Designing an Antibody Fv Against Ribosomal Protein bL33m

A lone glutamate stood out in a site otherwise made largely of hydrophobic and basic residues. It lay in a loop of the target, bL33m, a protein of the mitochondrial large ribosomal subunit.

Target sequence: MFLTTVNLAAKAKSKYILVQLVSAAGTGYTANRVRLRLAEKLVMLKHDPIVNKHVLFHEKKKIRSV

Starting antibody Fv: VH: EVKLLESGGGLVQPGGSLKLSCAASGFTLEAYSMNWVRQAPGKGLEWIGEIKPDGSKINYTPSLKDKFIISRDNAKNTLYLQMIKVRSEDTALYYCVREHLYALFSMSWGQGTLVTVSA VL: QAVVTQESALTTSPGETVTLTCRSSTGAITDGSSANWVQEKPDHLFTGLIGGTSYRFPGVPARFSGSLIGDKAALTITGAQTEDEAIYFCALVSDNTAVFGGGTKLTVL

In silico complex, binder last:
Amino acid sequence: MFLTTVNLAAKAKSKYILVQLVSAAGTGYTANRVRLRLAEKLVMLKHDPIVNKHVLFHEKKKIRSV
Amino acid sequence: EVKLLESGGGLVQPGGSLKLSCAASGFTLEAYSMNWVRQAPGKGLEWIGEIKPDGSKINYTPSLKDKFIISRDNAKNTLYLQMIKVRSEDTALYYCVREHLYALFSMSWGQGTLVTVSA
Amino acid sequence: QAVVTQESALTTSPGETVTLTCRSSTGAITDGSSANWVQEKPDHLFTGLIGGTSYRFPGVPARFSGSLIGDKAALTITGAQTEDEAIYFCALVSDNTAVFGGGTKLTVL
């Protein structure tokens, strides 16, 4: 089976992206969230198990389109 | 630029009903939880409730649960507040407030819409 | 159920550091609580300053900071300015509720 045209035709960007959130505690602990591509970068209050505290997590990078 | 514009306020008699709107621009409403907050004359702020991004969950201040219905139309980028059997203590400015994911109220607030409940 | 308590009024002078506090009737405000700070100026002009206890929103002056101090949430204004004269509300926000305090009137002489 030859599938040569599928990769050449797909250029539409998805509505959603997967992003990495990083703990502001500096522990290197991360969490991933799906958000709308056009939404602002995420900030959330989340538990970091390394320091056993709720701290701010900031979006660092896009991982992939979903 | 993020903007929120409340509308639909006005004079209403006790026992009446009223539906308020909040038009969002500069951002996609679907990405965010949205909140309604009110301020009665000379009083502080009172949280009414929130609705999750897809409308799947709505939370209210318990004492206000039967007085309001929050809804959203993400296709129209608009949030709504239905007021039911209003009373004089419901006289207030009503604000919609965008929430960043999990409990961060946005910097930008609207100007509010005034509801006056008077016989 | 929770009652959120703030100072009714505080007075400061330009250049001084002032701290506003926010206390919950249900106990200590922990790192798992999201304290939010909102400024009200005339006429009913509201601006969010701080969310998630310590996150200062982009565009909010750096003199505003949020923290936990003991059992309370705190808003600190380092080097207060005359335009900081306003009413400041705290809100304790969770995944299913929010409760506002009564507000602190800050006067800057």
């Amino acid at each position: 089976m030859f599938l040569t045209t599928v990769n050449l035709a797909a250029k539409a960007k998805s509505k959603y992206i997967l992003v990495q959130l990083v703990s502001a505690a500096g522990t290197g602990y991360t969490a991933n969230r799906v958000r709308l591509r056009l939404a602002e970068k995420l900030v959330m209050l989340k538990h970091d198990p390394i320091v056993n505290k709720h701290v701010l997590f900031h979006e660092k990078k896009k991982i992939r389109s979903v | 630029e993020v903007k929120l514009l409340e509308s639909g306020g006005g004079l209403v008699q006790p026992g009446g009903s009223l539906k308020l709107s909040c038009a969002a621009s500069g951002f996609t409403l679907e990405a965010y939880s949205m909140n309604w907050v009110r301020q009665a004359p000379g009083k502080g702020l009172e949280w009414i409730g929130e609705i999750k991004p897809d409308g799947s969950k709505i939370n209210y201040t318990p004492s206000l649960k039967d007085k309001f219905i929050i809804s959203r139309d993400n296709a129209k980028n608009t949030l709504y507040l239905q007021m039911i059997k209003v009373r004089s203590e419901d006289t207030a400015l009503y604000y919609c407030v965008r929430e960043h994911l999990y409990a961060l109220f946005s910097m930008s607030w609207g100007q509010g819409t005034l509801v006056t409940v008077s016989a | 159920q929770a009652v959120v308590t703030q100072e009714s009024a505080l007075t400061t002078s330009p250049g001084e550091t002032v701290t506003l506090t926010c206390r919950s009737s249900t106990g200590a405000i922990t790192d798992g609580s999201s304290a939010n700070w909102v400024q009200e100026k005339p006429d009913h002009l509201f601006t969010g300053l701080i969310g998630g206890t310590s996150y200062r929103f982009p565009g909010v002056p750096a003199r505003f900071s949020g923290s936990l101090i003991g059992d309370k949430a705190a808003l600190t204004i380092t080097g207060a300015q005359t335009e900081d004269e306003a009413i400041y509300f705290c809100a304790l926000v969770s995944d299913n509720t929010a409760v506002f305090g009564g507000g602190t009137k800050l006067t800057v002489l």

All structures and binding effects here were computed rather than measured, and they may be mistaken. Numbering runs sequentially along each chain. Binder residues are labelled heavy or light, and unlabelled ones, such as that glutamate, E40, belong to the target. Each round applied several swaps to the reference, the best design up to that point.

1. With light G32A, G52D and S54G in place, the binder was predicted to underperform the reference. The original residues had only grazed L45, H54 and L56. An aspartate near the two leucines may have been hard to accommodate, but the variant had no reliable pose in which to check.

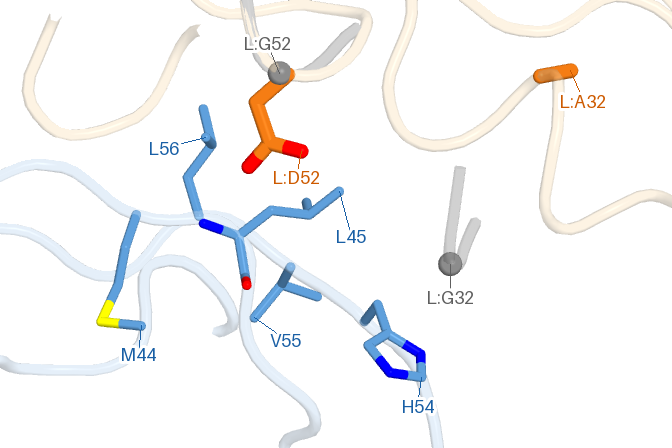
Light G52D and G32A on the reference pose near target L45, H54 and L56, with old side chains gray, new ones orange and target residues blue. Throughout, dashed lines are the polar contacts of just the one model drawn; a bond that most other predictions lack is treated as absent in the text.

2. The complex bearing heavy R98E, heavy Y102R and light S33T was likely looser than the reference. Heavy R98 had formed a salt bridge with E40, and heavy Y102 had rested against M44. No dependable pose emerged, though reversing the charge beside E40 would be expected to replace attraction with repulsion.

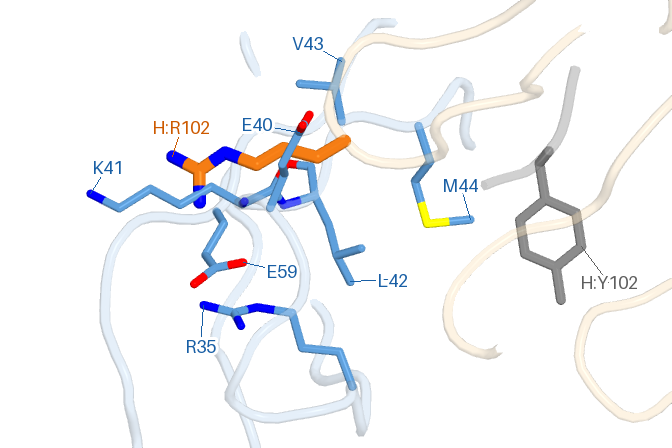
Heavy Y102R on the reference pose, with target E40, V43 and M44.

3. For heavy Y32N with light S34Q and G52L, predicted binding was lower. Heavy Y32 had hydrogen-bonded to the backbone of E40, which the shorter asparagine might not reach. Both light swaps added bulk near L45. The variant could not be placed with confidence, so neither explanation was confirmed.

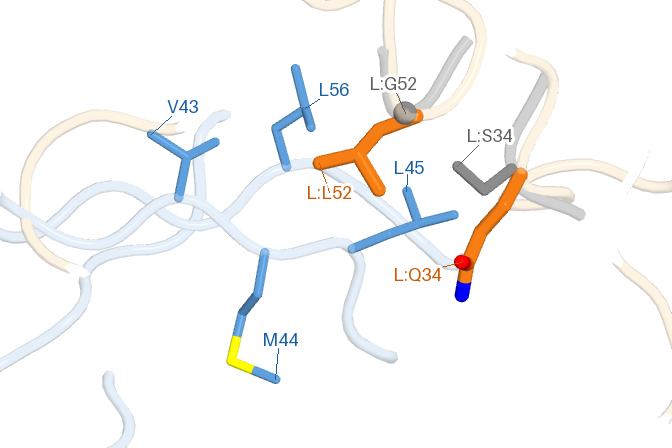
Light G52L and S34Q on the reference pose, with target L45 and L56.

4. The heavy R98H, light Y55H variant was modelled as the weaker binder, with no settled pose. Light Y55 had lain against V43, L56 and H58 on the target's strands. Histidine is smaller and more polar than tyrosine, and being mostly uncharged, it was probably also a poor substitute for the arginine paired with E40.

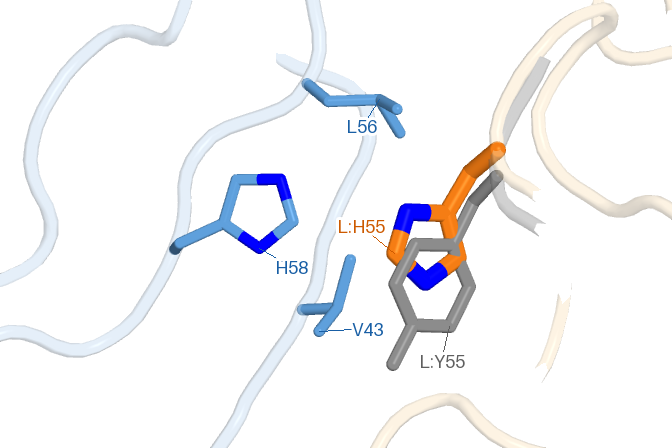
Light Y55H on the reference pose, with target V43, L56 and H58.

5. In the variant carrying heavy Y32L with light S54Q and Y55D, the predicted interaction was weakened. Leucine has no hydroxyl to offer the E40 backbone, and aspartate would bring charge to the largely nonpolar patch that light Y55 had covered. The new contacts remained uncertain.

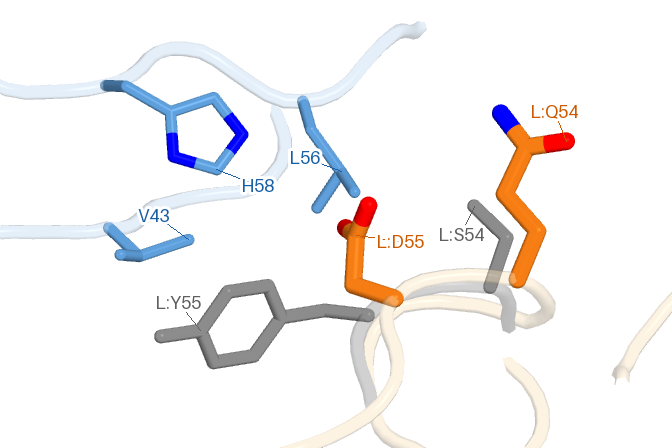
Light Y55D and S54Q on the reference pose, with target V43, L56 and H58.

6. Heavy T28V, A31G and H100K gave much tighter computed binding, and this variant became the reference. Heavy T28 had merely brushed L38, whereas valine, similar in shape but nonpolar, packed against both L36 and L38. Heavy G31 gave up most of the alanine's contact with L36 and A39, while heavy Y32 settled onto A39. Heavy K100 brought positive charge near E40, though with little direct contact. Better hydrophobic packing was a plausible cause, but no single swap could be credited.

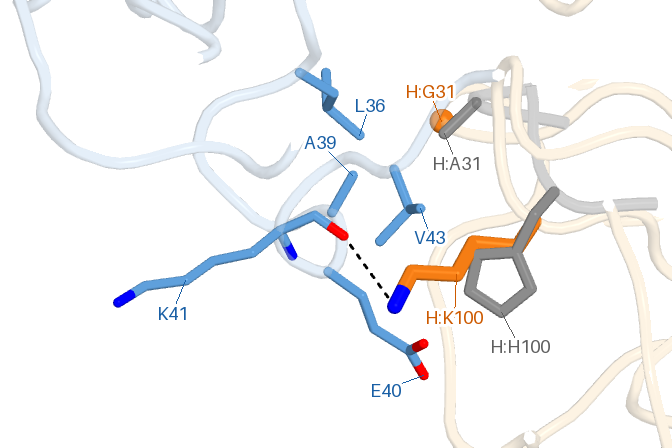
Heavy H100K and A31G, with target L36, A39, E40 and K41.

7. With heavy L101G and A103P, the binder was predicted to outperform the reference, and both swaps were kept. The leucine's packing on L42 disappeared, and the new proline only grazed L45. Between them, however, heavy Y102 gained backbone-to-backbone hydrogen bonds with V43 and L45, and elsewhere heavy E30 packed on L36. Flexible glycine and rigid proline may together have shaped CDR-H3 to pair with the target's strand.

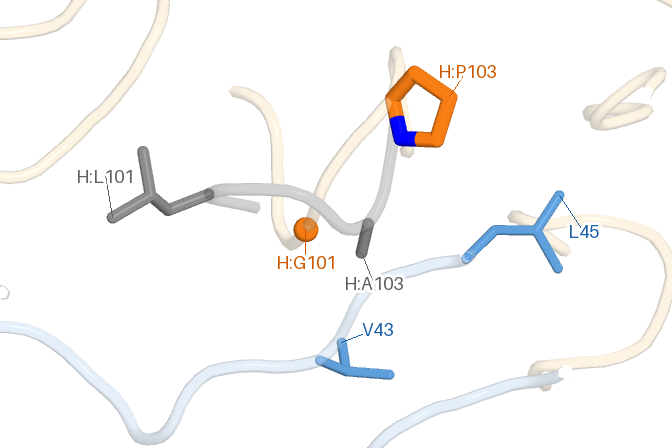
Heavy L101G and A103P, with the old binder laid onto the new pose beside target V43 and L45.

8. The complex bearing heavy Y32I, R98N and Y102D was likely far looser than the reference. These swaps removed the side chains that bonded to the E40 backbone, paired with its charge and covered M44. No reliable pose remained, and the losses could not be separated.

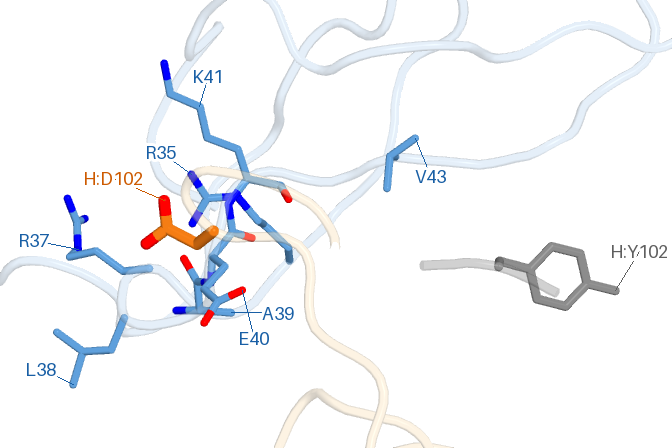
Heavy Y102D on the reference pose, with target A39, E40, K41 and V43.

9. For light D31T, G32N and G52L, predicted binding was much lower. Light D31 had packed against K53 and H54 and hydrogen-bonded to both the backbone and side chain of H54. Threonine probably could not reproduce that network, and replacing two glycines may have added crowding, although the pose was too uncertain to tell.

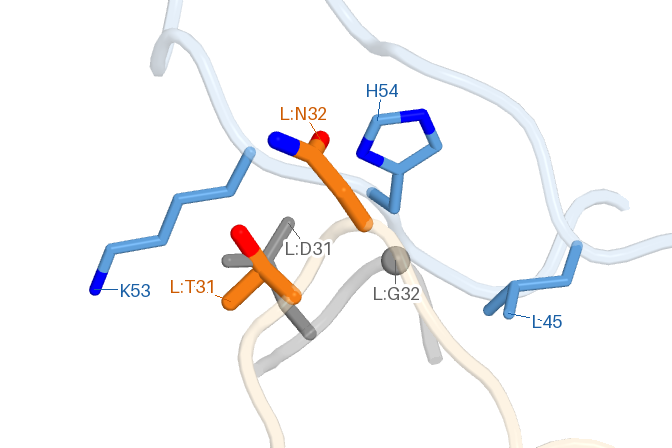
Light D31T and G32N on the reference pose, with target L45, K53 and H54.

10. The light G32A, S33H variant was modelled as by far the weaker binder. Both new residues made only glancing contacts around H54, and the Fv shifted. New packing appeared on Y16, N52 and H54, but heavy V28 left L36 and L38, and heavy Y32 left A39. A change in one chain thus appeared to disturb the other's grip.

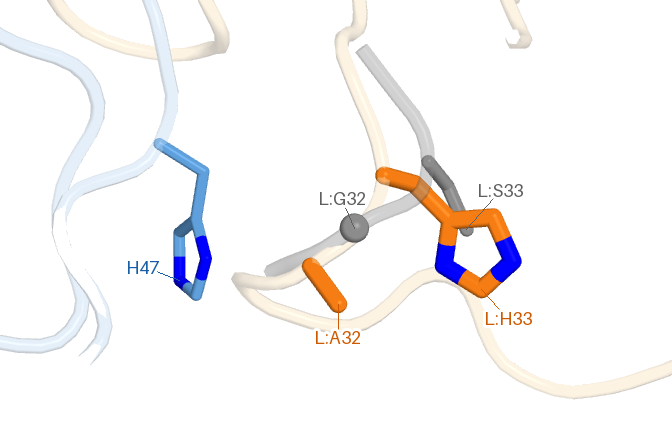
Light G32A and S33H, with the old binder laid onto the new pose near target H47.

11. In the heavy R98Y, light Y55S variant, the predicted interaction was greatly weakened, and no trustworthy pose was found. Tyrosine could not supply a salt bridge to E40, while serine was presumably too small to span V43, L56 and H58.

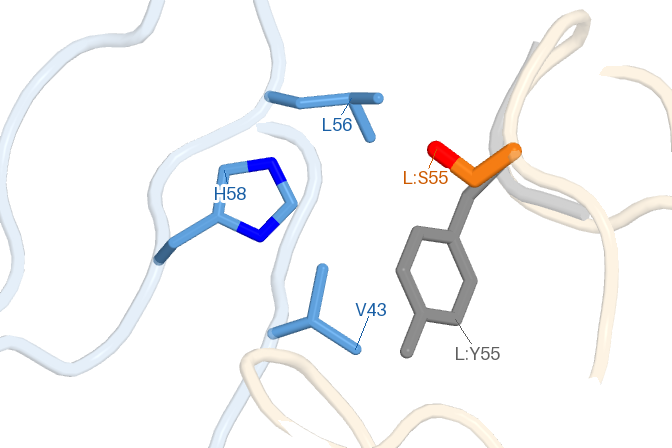
Light Y55S on the reference pose, with target V43, L56 and H58.

12. Heavy F105L with light G32A and A35V gave much weaker computed binding. Heavy F105 had covered V43, M44 and L56, but leucine reached only L56, suggesting that the patch needed a broad side chain. Light A32 made slight contacts and light V35 no steady ones. The pose shifted, bringing light Y55 onto L45 but separating heavy V28 from L38 and heavy Y32 from A39 and E40.

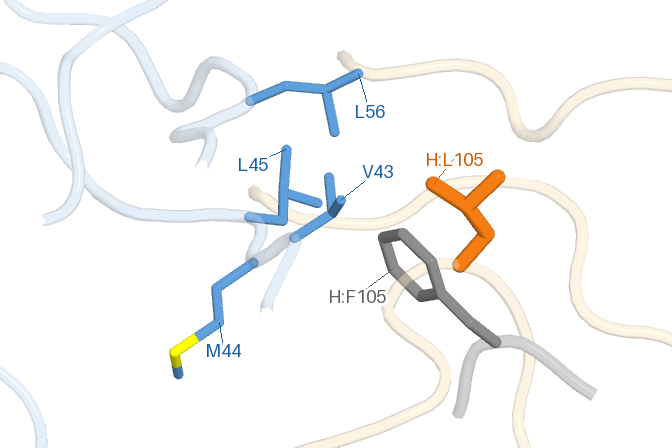
Heavy F105L, with target V43, M44, L45 and L56.

13. With heavy F105H and light S34E, the binder was predicted to fall far short of the reference. Histidine kept a ring but offered a polar one to V43, M44 and L56, while glutamate introduced charge near L45. Either might have suited this greasy surface poorly, and no well-defined pose was available to decide.

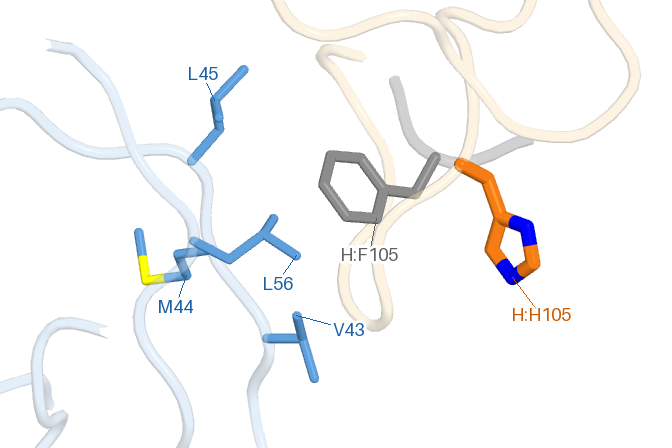
Heavy F105H, with target V43, M44, L45 and L56.

14. The complex bearing heavy S106L, heavy M107D and light G32A was likely tighter, and it became the reference. Light A32 packed on H54, which glycine had only grazed, and heavy K100 gained a hydrogen bond to the K41 backbone. Heavy L106, like the serine, made no steady contact, and heavy D107 put a like charge near E40, so the contacts explained the gain only partly. Light G32A had also appeared in rounds 1, 10 and 12, so its value may have depended on the accompanying swaps.

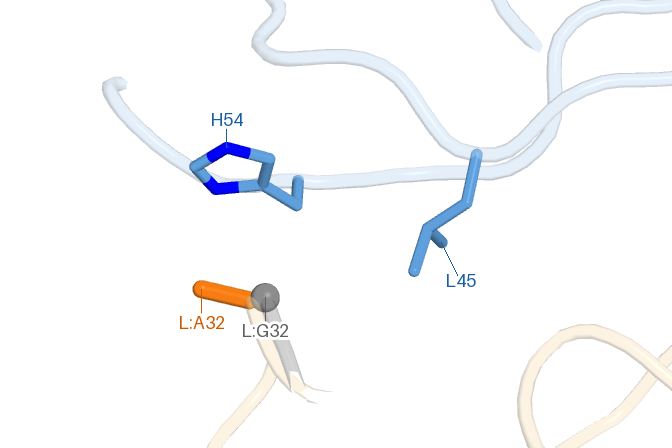
Light G32A, with target L45 and H54.

15. For heavy R98P with light D31E and S34A, predicted binding was far lower. Proline lost the E40 salt bridge. Light E31 still touched H54 but lost the aspartate's hydrogen bonds and its packing on K53, suggesting that length mattered as well as charge. Light A34, like the serine, only skimmed L45. Heavy K100 came to rest on E40 but released K41, and heavy F105 left M44.

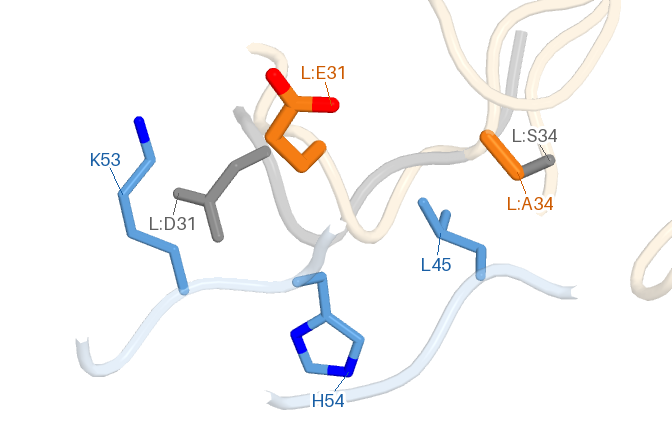
Light D31E and S34A, with target L45, K53 and H54.

16. The variant with heavy G101I and light D31F and Y55M was modelled as a much weaker binder, without a credible pose. Isoleucine may have constrained CDR-H3 beside V43. Phenylalanine lacked the aspartate's hydrogen-bonding groups for H54, and methionine lacked the tyrosine's flat face for V43, L56 and H58.

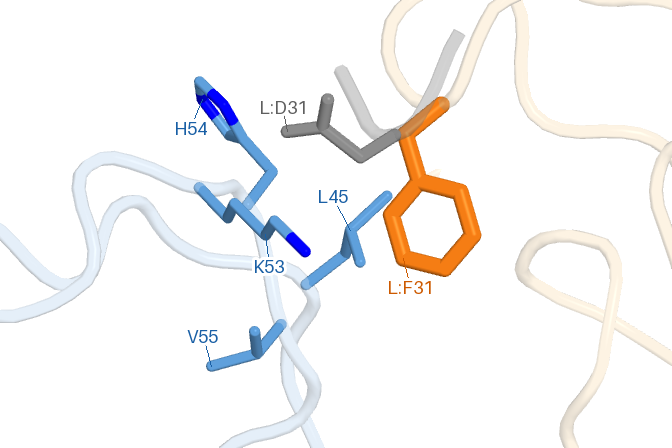
Light D31F, with target L45, K53 and H54.

17. In the variant carrying heavy Y32N, heavy Y102M and light S34E, the predicted interaction was sharply weakened. Heavy M102 kept both backbone bonds and the M44 contact, and light E34 now packed on L45. Heavy N32, however, lost the tyrosine's hold on A39 and E40, and heavy K100 lost its bond to K41. Those losses, or a charge pressed against leucine, could have accounted for the decline.

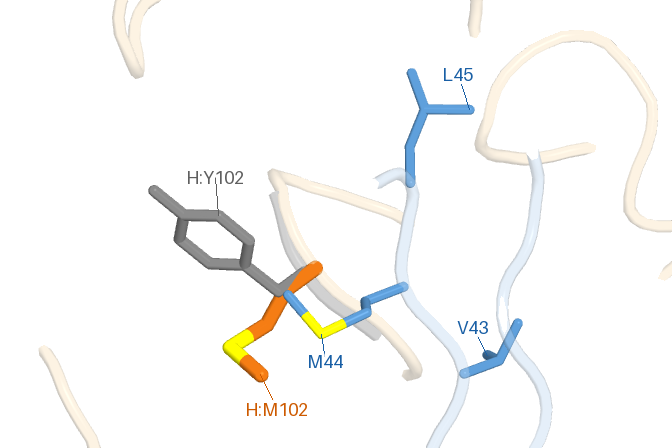
Heavy Y102M, with target V43, M44 and L45.

18. Heavy E30I with light A32H and Y55N gave far weaker computed binding and an unresolved pose. Heavy E30 had formed a salt bridge with K15, hydrogen-bonded to Y16 and packed on L36, and isoleucine could at most retain the packing. Histidine may have crowded H54, while asparagine offered little cover for V43 and L56.

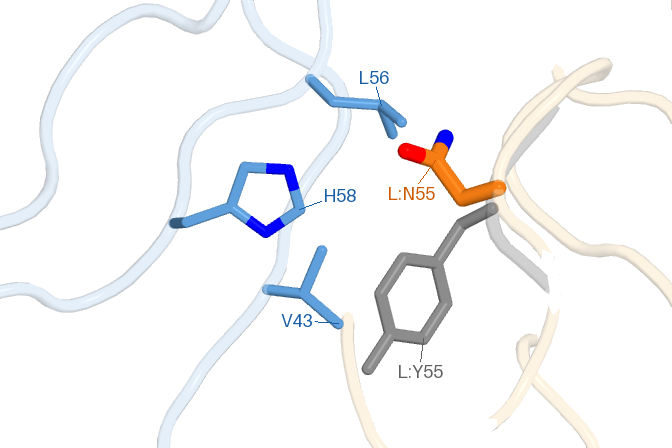
Light Y55N on the reference pose, with target V43, L56 and H58.

The best design was that of round 14, which retained the swaps of rounds 6 and 7. It had a confidently modelled interface and was predicted to bind far better than the starting Fv.

Final sequence: VH: EVKLLESGGGLVQPGGSLKLSCAASGFVLEGYSMNWVRQAPGKGLEWIGEIKPDGSKINYTPSLKDKFIISRDNAKNTLYLQMIKVRSEDTALYYCVREKGYPLFLDSWGQGTLVTVSA VL: QAVVTQESALTTSPGETVTLTCRSSTGAITDASSANWVQEKPDHLFTGLIGGTSYRFPGVPARFSGSLIGDKAALTITGAQTEDEAIYFCALVSDNTAVFGGGTKLTVL

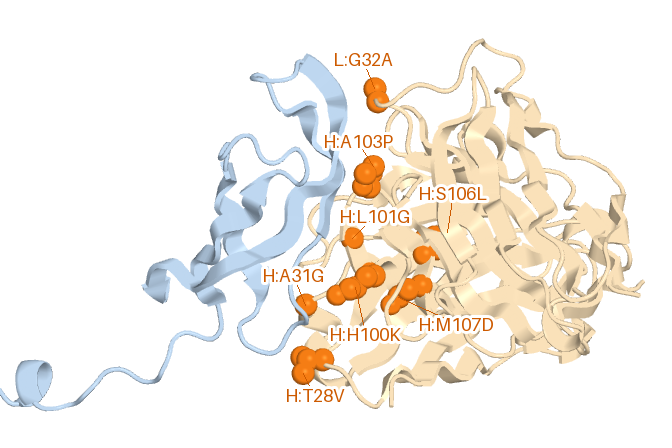
The final complex, with the target pale blue, the binder pale orange and side chains that differ from the start as orange spheres.

The predictions favored a binder that met E40 with positive charge, from heavy R98 and K100, and bonded to its backbone through heavy Y32. Beside that loop, they favored a small hydrophobe at heavy 28 for L36 and L38, and glutamate at heavy 30 for K15 and Y16. On the strands, they favored broad aromatics, with heavy F105 over V43, M44, L45 and L56, and light Y55 over V43, L56 and H58. Heavy 102 paired its backbone with V43 and L45, flanked by glycine and proline. H54 was best served by aspartate at light 31, with a small neighbor at light 32.

Because swaps came in groups, these preferences remained inferences. The predictions argued against removing the charge at heavy 98, lengthening light 31, replacing the aromatics at heavy 32, heavy 105 or light 55, and crowding L45 and L56 with bulky or charged light-chain residues.